# Antibody Fv designs against a Bacillota S4 domain protein

The target is an RNA-binding S4 domain-containing protein from Bacillota. The site is a surface of loops and strands that mixes charged side chains with hydrophobic patches.

Target sequence: MEKITISTPYIKLDQLLKWSGIVTDGSDAKILIQEGFVLVDDVQELRRGRKCYPDMVVTVKTPQDLKQLIVAKE

Starting Fv: VH: QVQLKQSGPGLVQPSQSLSITCTVSGFSLASYNIHWVRQSPGKGLEWLGVILSDGETRYNTPFTSRLSINKDNSKSQVFFKMNSLQSNDTAIYYCARRDLNERNWKTYWGQGTLVTVSA VL: DILLTQSPVILSVSPGERVSFSCRASQSVQSFLHWYQQRTNGSPRLLIKYASESASGIPSRFSGSGSGTDFTLSINSVESEDIADYYCQQIFSDVITFGAGTKLELK

The two are predicted to dock like this:
């Protein structure tokens, strides 16, 4: 599980995927989220603007495995 | 300590509504999802729905027309309401929270509410 | 909705035996499948997350395997405290579903 540290109160889901390096741009993040490849705290999330607060776990479905991010405060 | 405490009537007449309140402590409802699950001898465990930390809801397909989940973060309460109960809705109803942190990876359950729909 | 079919309905074993529980999904859930244990009069307890990862505090005799549509929970040496119902759950789709369960009992 990769720890993603934020200095703000939250980060939007599409920005989190970009900042973590899972995708390189916002259109790729949008597609990944809207096609159902992303869960937030074990529930599928289709909204690219979902606010992710410290301690939330984001799981991304990949072709070979899953990738998990945990949001943390600086 | 994380706790989920359920309240609500246990005996329901056919075609009436079921209301259960899940009162939580030890965590903020603004930070965690609350799932609802029921269990009956005929169907085992059945996921009913979830209210997300931000208030968005998801319902299991058979329940979309008669199930409503709401919450009040300031009161630490989640409100489960299901309409038009019939005898096959007799079950133990649970609210539940998961912890997905690797150090605490487990599920916290309410004590359950036995709901009996009289014939 | 994704249907989970568990088999067999009942497993009867002696202490110390190895047992396996089967869960089959109606469509691929990749590795997004959890296993729960429920003892008589108890709440469901998470055993295995994401097909193969042990939950916190779960004895090492429990293991999970599989991906896609076919999943297995195993107990390599059954103990009397393992007498319970066992359920699989998929979290792949936005509608979460459980299997109907497999009862483990002693001979």

Numbering runs sequentially along each chain, without an antibody numbering scheme. All structures and binding effects here are computed and still need experimental confirmation. Each design is built on and compared with the working design, the best so far.

## Light-chain Asp94 to Gln

Note on light-chain Asp94 to Gln: predicted binding goes up. The aspartate in CDR-L3 rests against target Gln44. Glutamine keeps that contact and adds a hydrogen bond through its own backbone, perhaps because the longer, neutral side chain lets the loop settle. This becomes the working design.

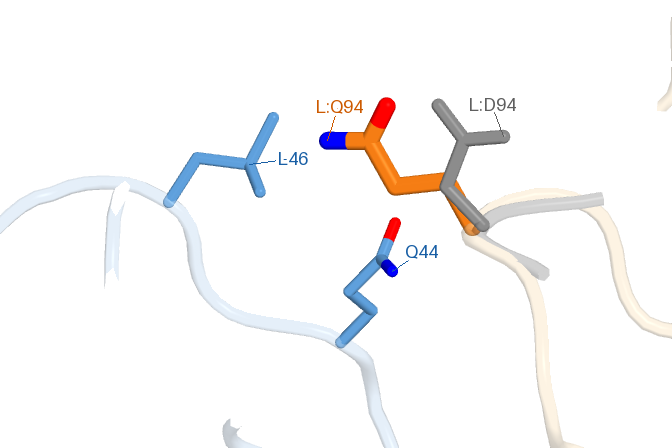
Light-chain Asp94 to Gln beside target Gln44 and Leu46, with the old side chain gray, the new one orange and target residues blue. Throughout, dashed lines are the polar contacts of just the one model drawn; the discussion ignores those that don't recur across predictions.

## Heavy-chain Asn101 to Phe, light-chain Phe92 to Leu

Note re this pair: it greatly weakens predicted affinity. Beforehand, heavy-chain Asn101 only grazes target Ile70, while light-chain Phe92 packs against target Lys61 and bonds to it through the backbone. The variant has no reliable pose, so either added bulk or the lost ring could be responsible. Both changes are dropped.

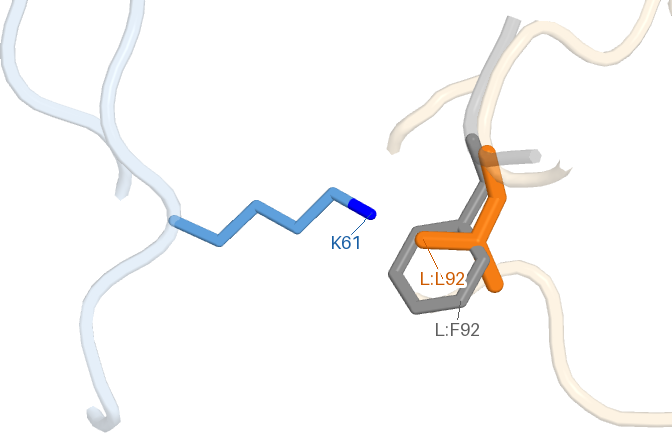
Light-chain Phe92 to Leu, laid onto the earlier pose, near target Lys61.

## Heavy-chain Val50 to Arg and Glu56 to Tyr, light-chain Ser31 to Val

Once these changes are in place, the Fv is predicted to bind more loosely. Heavy-chain Val50 and light-chain Ser31 lie at the edge of target Val43 and Leu66, respectively, and heavy-chain Glu56 forms a salt bridge with target Arg47. Tyrosine cannot supply that charge, but with no dependable new pose the cause stays open. The working design stands.

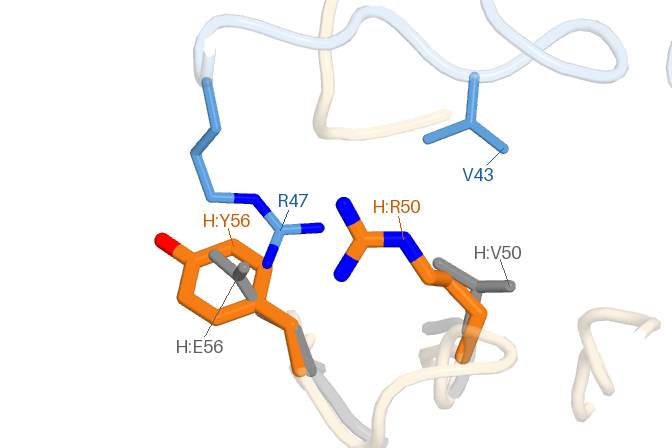
Heavy-chain Glu56 to Tyr and Val50 to Arg, with target Val43 and Arg47.

## Heavy-chain Ser53 to Trp, light-chain Gln30 to Ser

Note on this pair: predicted binding drops sharply. Heavy-chain Ser53 in CDR-H2 hydrogen-bonds to target Arg50, whereas light-chain Gln30 just brushes target Lys61 and Thr62. The variant cannot be placed confidently. Replacing a small hydroxyl with a bulky indole is a plausible cause, and neither change is kept.

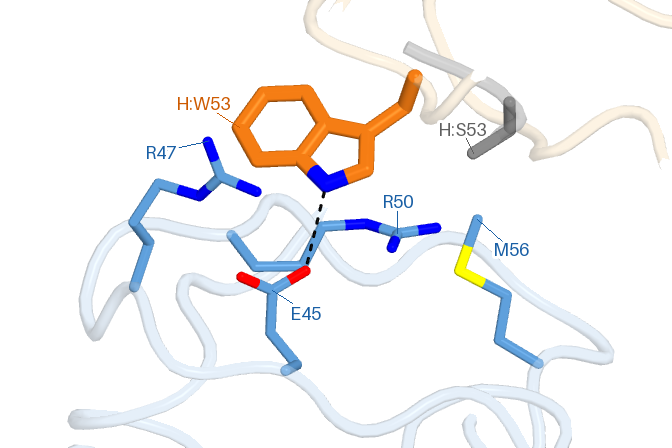
Heavy-chain Ser53 to Trp among target Glu45, Arg47, Arg50 and Met56.

## Heavy-chain Asn101 to Gly

Note re heavy-chain Asn101 to Gly: it leaves predicted affinity about as is. A faint contact with target Ile70 gives way to one with target Val57, suggesting that this CDR-H3 side chain contributes little. The working design keeps asparagine.

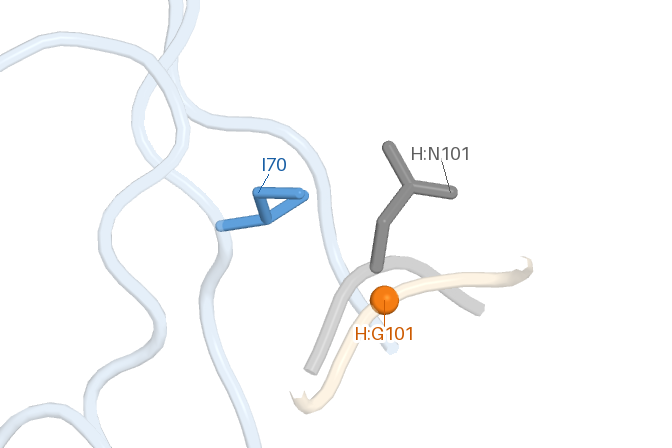
Heavy-chain Asn101 to Gly near target Ile70.

## Heavy-chain Arg98 to Lys, light-chain Ser31 to Gly and Tyr50 to Arg

With these changes, the Fv is expected to bind far more loosely. Target Asp42 normally takes a salt bridge from heavy-chain Arg98 and a hydrogen bond from light-chain Tyr50, which also contacts target Leu66 and Gln68. Light-chain Ser31 is peripheral. No trustworthy pose emerges, possibly because both partners of Asp42 are altered together. The set is discarded.

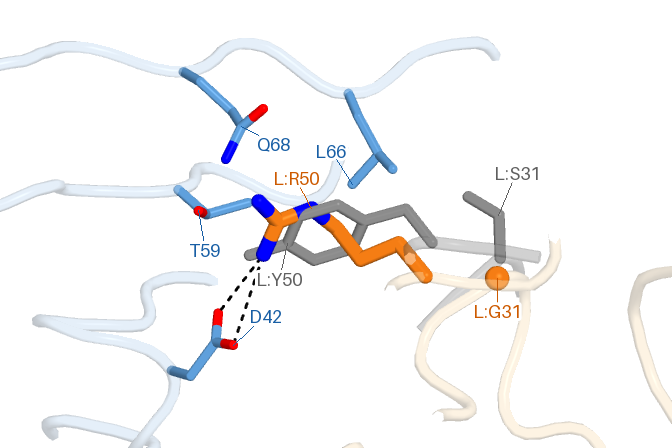
Light-chain Tyr50 to Arg and Ser31 to Gly, with target Asp42, Thr59, Leu66 and Gln68.

## Light-chain Tyr50 to Thr

Note on light-chain Tyr50 to Thr: predicted binding falls steeply. This CDR-L2 change alone leaves the pose uncertain. Threonine has a hydroxyl, but is probably too short to reach target Asp42 and Gln68 or cover target Leu66 as tyrosine does. Tyrosine stays.

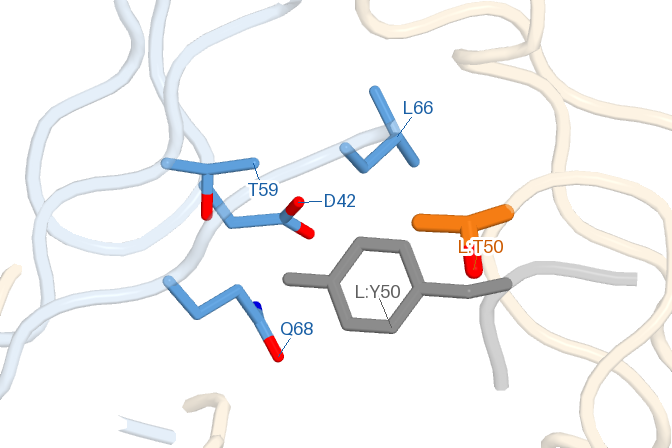
Light-chain Tyr50 to Thr, with target Asp42, Thr59, Leu66 and Gln68.

## Heavy-chain Ile34 to Val and Asn101 to Thr, light-chain Gln30 to Asp

Note re this set: it greatly improves predicted affinity. Light-chain Asp30 packs and forms a salt bridge with target Lys61, which glutamine only skimmed. Nearby, light-chain Phe92 shifts from Lys61 to target Phe37, and light-chain Gln94 gains hydrogen bonds to target Gln44. Heavy-chain position 34 makes no steady contact, and position 101 remains marginal. The charge pair is the likeliest explanation, though it is not isolated. All three changes enter the working design.

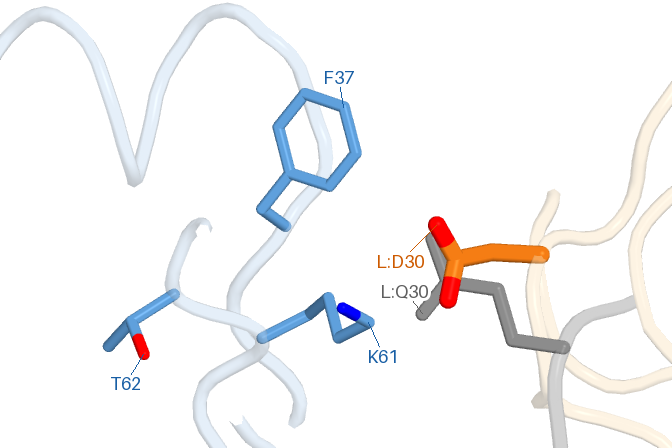
Light-chain Gln30 to Asp, with target Phe37, Lys61 and Thr62.

## Heavy-chain Asn33 to Ser and Leu52 to Lys, light-chain Ile91 to Thr

Once these are introduced, the Fv is predicted to bind much more loosely. Heavy-chain Ser33 hydrogen-bonds to target Asp41, which asparagine hardly touches. Heavy-chain Lys52 keeps leucine's packing on target Val43 and pairs with target Glu45, but sits near the like charges of target Arg47 and Arg50. Light-chain Thr91 gives up isoleucine's packing on target Leu39 and Asp42. Repulsion and lost packing may outweigh the new bonds, and the working design is unchanged.

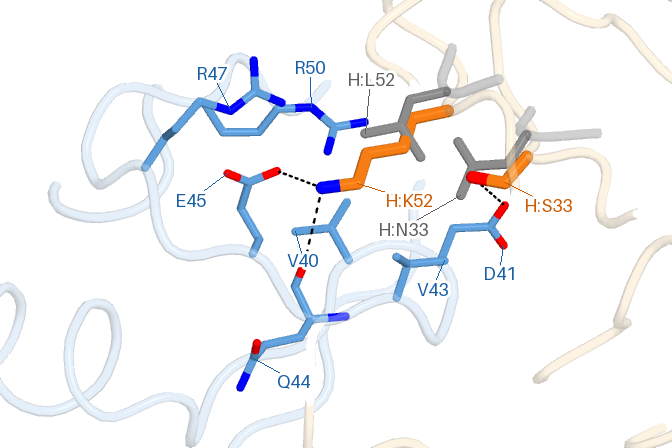
Heavy-chain Leu52 to Lys and Asn33 to Ser, with target Asp41, Val43, Glu45, Arg47 and Arg50.

## Heavy-chain Ser31 to Thr and Asn33 to Ser

Note on this CDR-H1 pair: predicted binding rises. Heavy-chain Thr31, a methyl group larger than serine, turns slight contact into packing on target Asp55 and Met56. Heavy-chain Ser33 again bonds to target Asp41, here through its backbone, which suggests the previous loss came from the other changes. Both are carried forward.

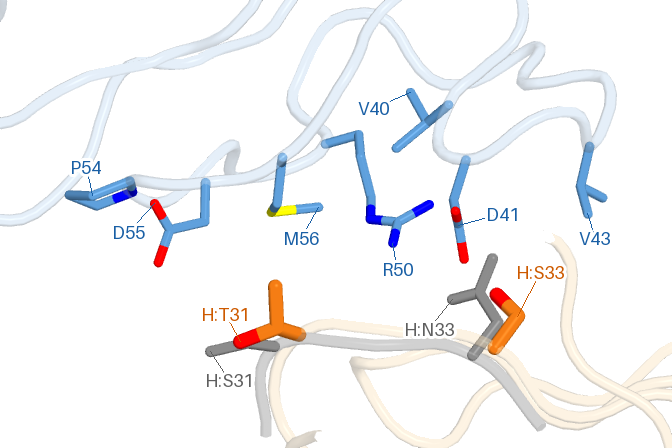
Heavy-chain Asn33 to Ser and Ser31 to Thr, with target Asp41, Asp55 and Met56.

## Heavy-chain Tyr32 to Met and Asp54 to Arg, light-chain Tyr50 to Trp

Note re this set: it weakens predicted affinity severely. Heavy-chain position 32 goes from slight contact to none that lasts. Heavy-chain Arg54 packs on target Tyr53 and Met56, abandoning aspartate's salt bridges to target Arg47 and Arg50. Light-chain Trp50 still covers target Thr59 and Leu66 but loses the hydrogen bond to target Asp42. Packing apparently cannot replace these polar contacts, and the set is dropped.

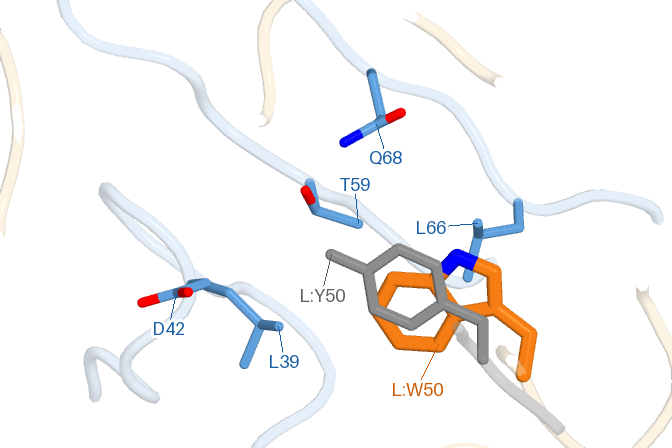
Light-chain Tyr50 to Trp, with target Leu39, Asp42, Thr59 and Leu66.

## Heavy-chain Tyr32 to Lys

With heavy-chain Tyr32 changed to Lys, the Fv is predicted to bind more tightly. Tyrosine merely grazes target Asp41 and Asp55. Lysine forms a salt bridge with Asp55 and bonds to its backbone, while heavy-chain Arg97 now pairs with Asp41. A positive charge seems to suit this acidic patch, and lysine joins the working design.

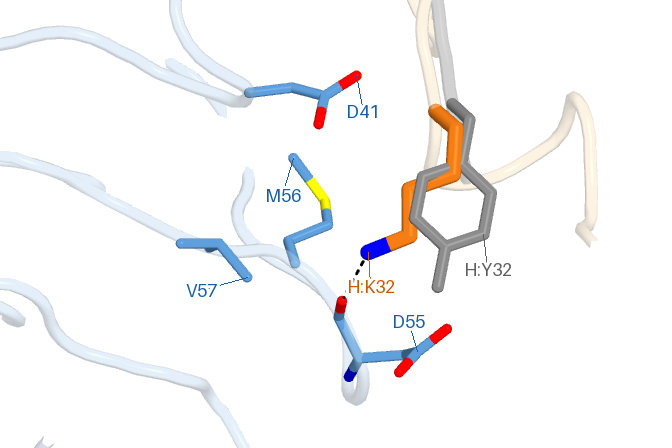
Heavy-chain Tyr32 to Lys, with target Asp41, Asp55, Met56 and Val57.

## Heavy-chain Ser53 to Ala

Note on heavy-chain Ser53 to Ala: predicted binding goes far down. Removing the hydroxyl ends the hydrogen bond to target Arg50, leaving slight contact with target Met56. The bonds from heavy-chain Ser33 to target Asp41 and the salt bridge from heavy-chain Lys32 to target Asp55 are also disrupted, so serine may help position neighboring CDR-H1. Serine is retained.

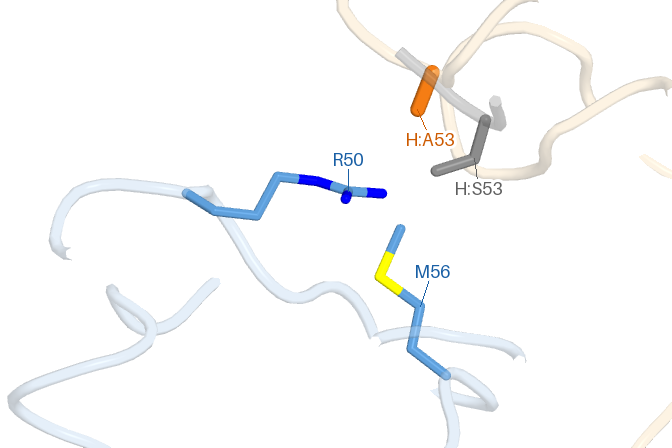
Heavy-chain Ser53 to Ala near target Arg50 and Met56.

## Light-chain Asp30 to Arg, Phe92 to Met and Gln94 to Tyr

Note re these light-chain changes: they greatly reduce predicted affinity. Arg30 reaches the backbone of target Thr62 but forfeits the salt bridge to target Lys61. Met92 packs on Lys61 instead of target Gly36 and Phe37, and Tyr94 loses glutamine's hydrogen bonds to target Gln44. Each loss could contribute, and none of the changes is kept.

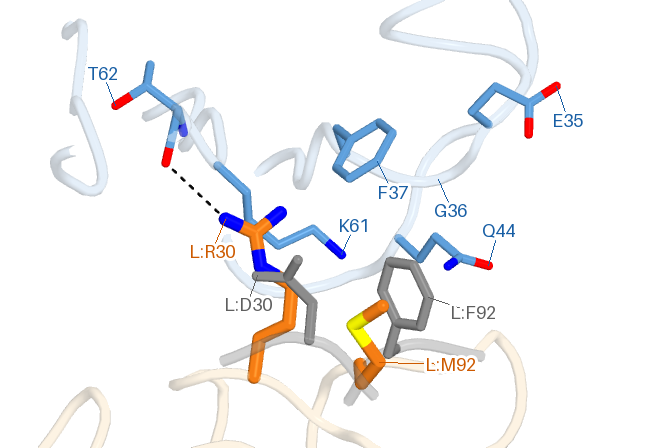
Light-chain Asp30 to Arg and Phe92 to Met, with target Gly36, Phe37, Gln44, Lys61 and Thr62.

## Light-chain Phe92 to Met

Once light-chain Phe92 alone becomes Met, the Fv is predicted to bind more loosely. The backbone bond to target Gln44 survives, but packing on target Gly36 and Phe37 goes, suggesting that a flat ring fits better. The smaller loss implies that the other changes in the previous design also cost something. Phenylalanine stays.

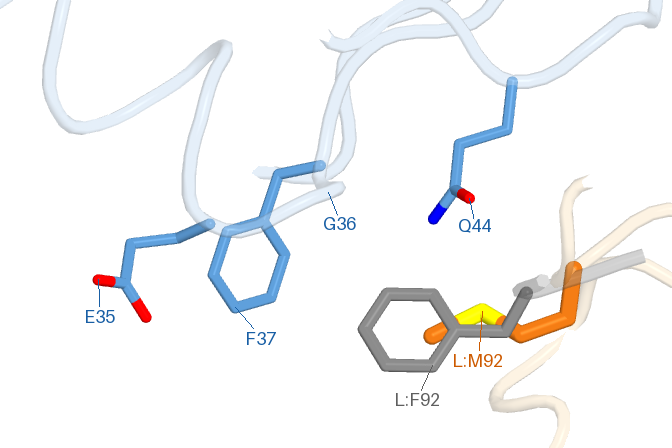
Light-chain Phe92 to Met, with target Glu35, Gly36, Phe37 and Gln44.

## The best design and what the target favors

The best design combines heavy-chain Thr31, Lys32, Ser33, Val34 and Thr101 with light-chain Asp30 and Gln94. It is predicted to bind far better than the start, with a confidently modelled interface.

Final sequence: VH: QVQLKQSGPGLVQPSQSLSITCTVSGFSLATKSVHWVRQSPGKGLEWLGVILSDGETRYNTPFTSRLSINKDNSKSQVFFKMNSLQSNDTAIYYCARRDLTERNWKTYWGQGTLVTVSA VL: DILLTQSPVILSVSPGERVSFSCRASQSVDSFLHWYQQRTNGSPRLLIKYASESASGIPSRFSGSGSGTDFTLSINSVESEDIADYYCQQIFSQVITFGAGTKLELK

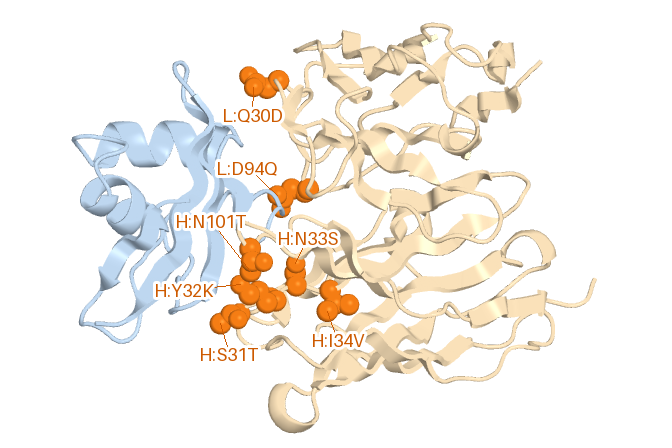
The final complex, with the target pale blue, the Fv pale orange and side chains that differ from the start as orange spheres.

The predictions favor matching charge patch by patch. Target Asp55, Asp41 and Asp42 pair with heavy-chain Lys32, Arg97 and Arg98, respectively. Target Arg47 and Arg50 take heavy-chain Asp54, and target Lys61 takes light-chain Asp30.

They also favor small hydroxyl side chains at heavy-chain 33 and 53, facing target Asp41 and Arg50, and glutamine at light-chain 94 for target Gln44. Light-chain 50 suits tyrosine, which both packs and bonds to target Asp42, and light-chain 92 suits phenylalanine against target Gly36 and Phe37. Heavy-chain Leu52 and Leu100 and light-chain Phe32 and Ile91 supply further hydrophobic packing.

The clearest changes to avoid are shrinking light-chain Tyr50, removing the heavy-chain Ser53 hydroxyl and giving up the light-chain Phe92 ring. Positive charges near target Arg47, Arg50 or Lys61 also look unfavorable, although that evidence comes only from combined changes.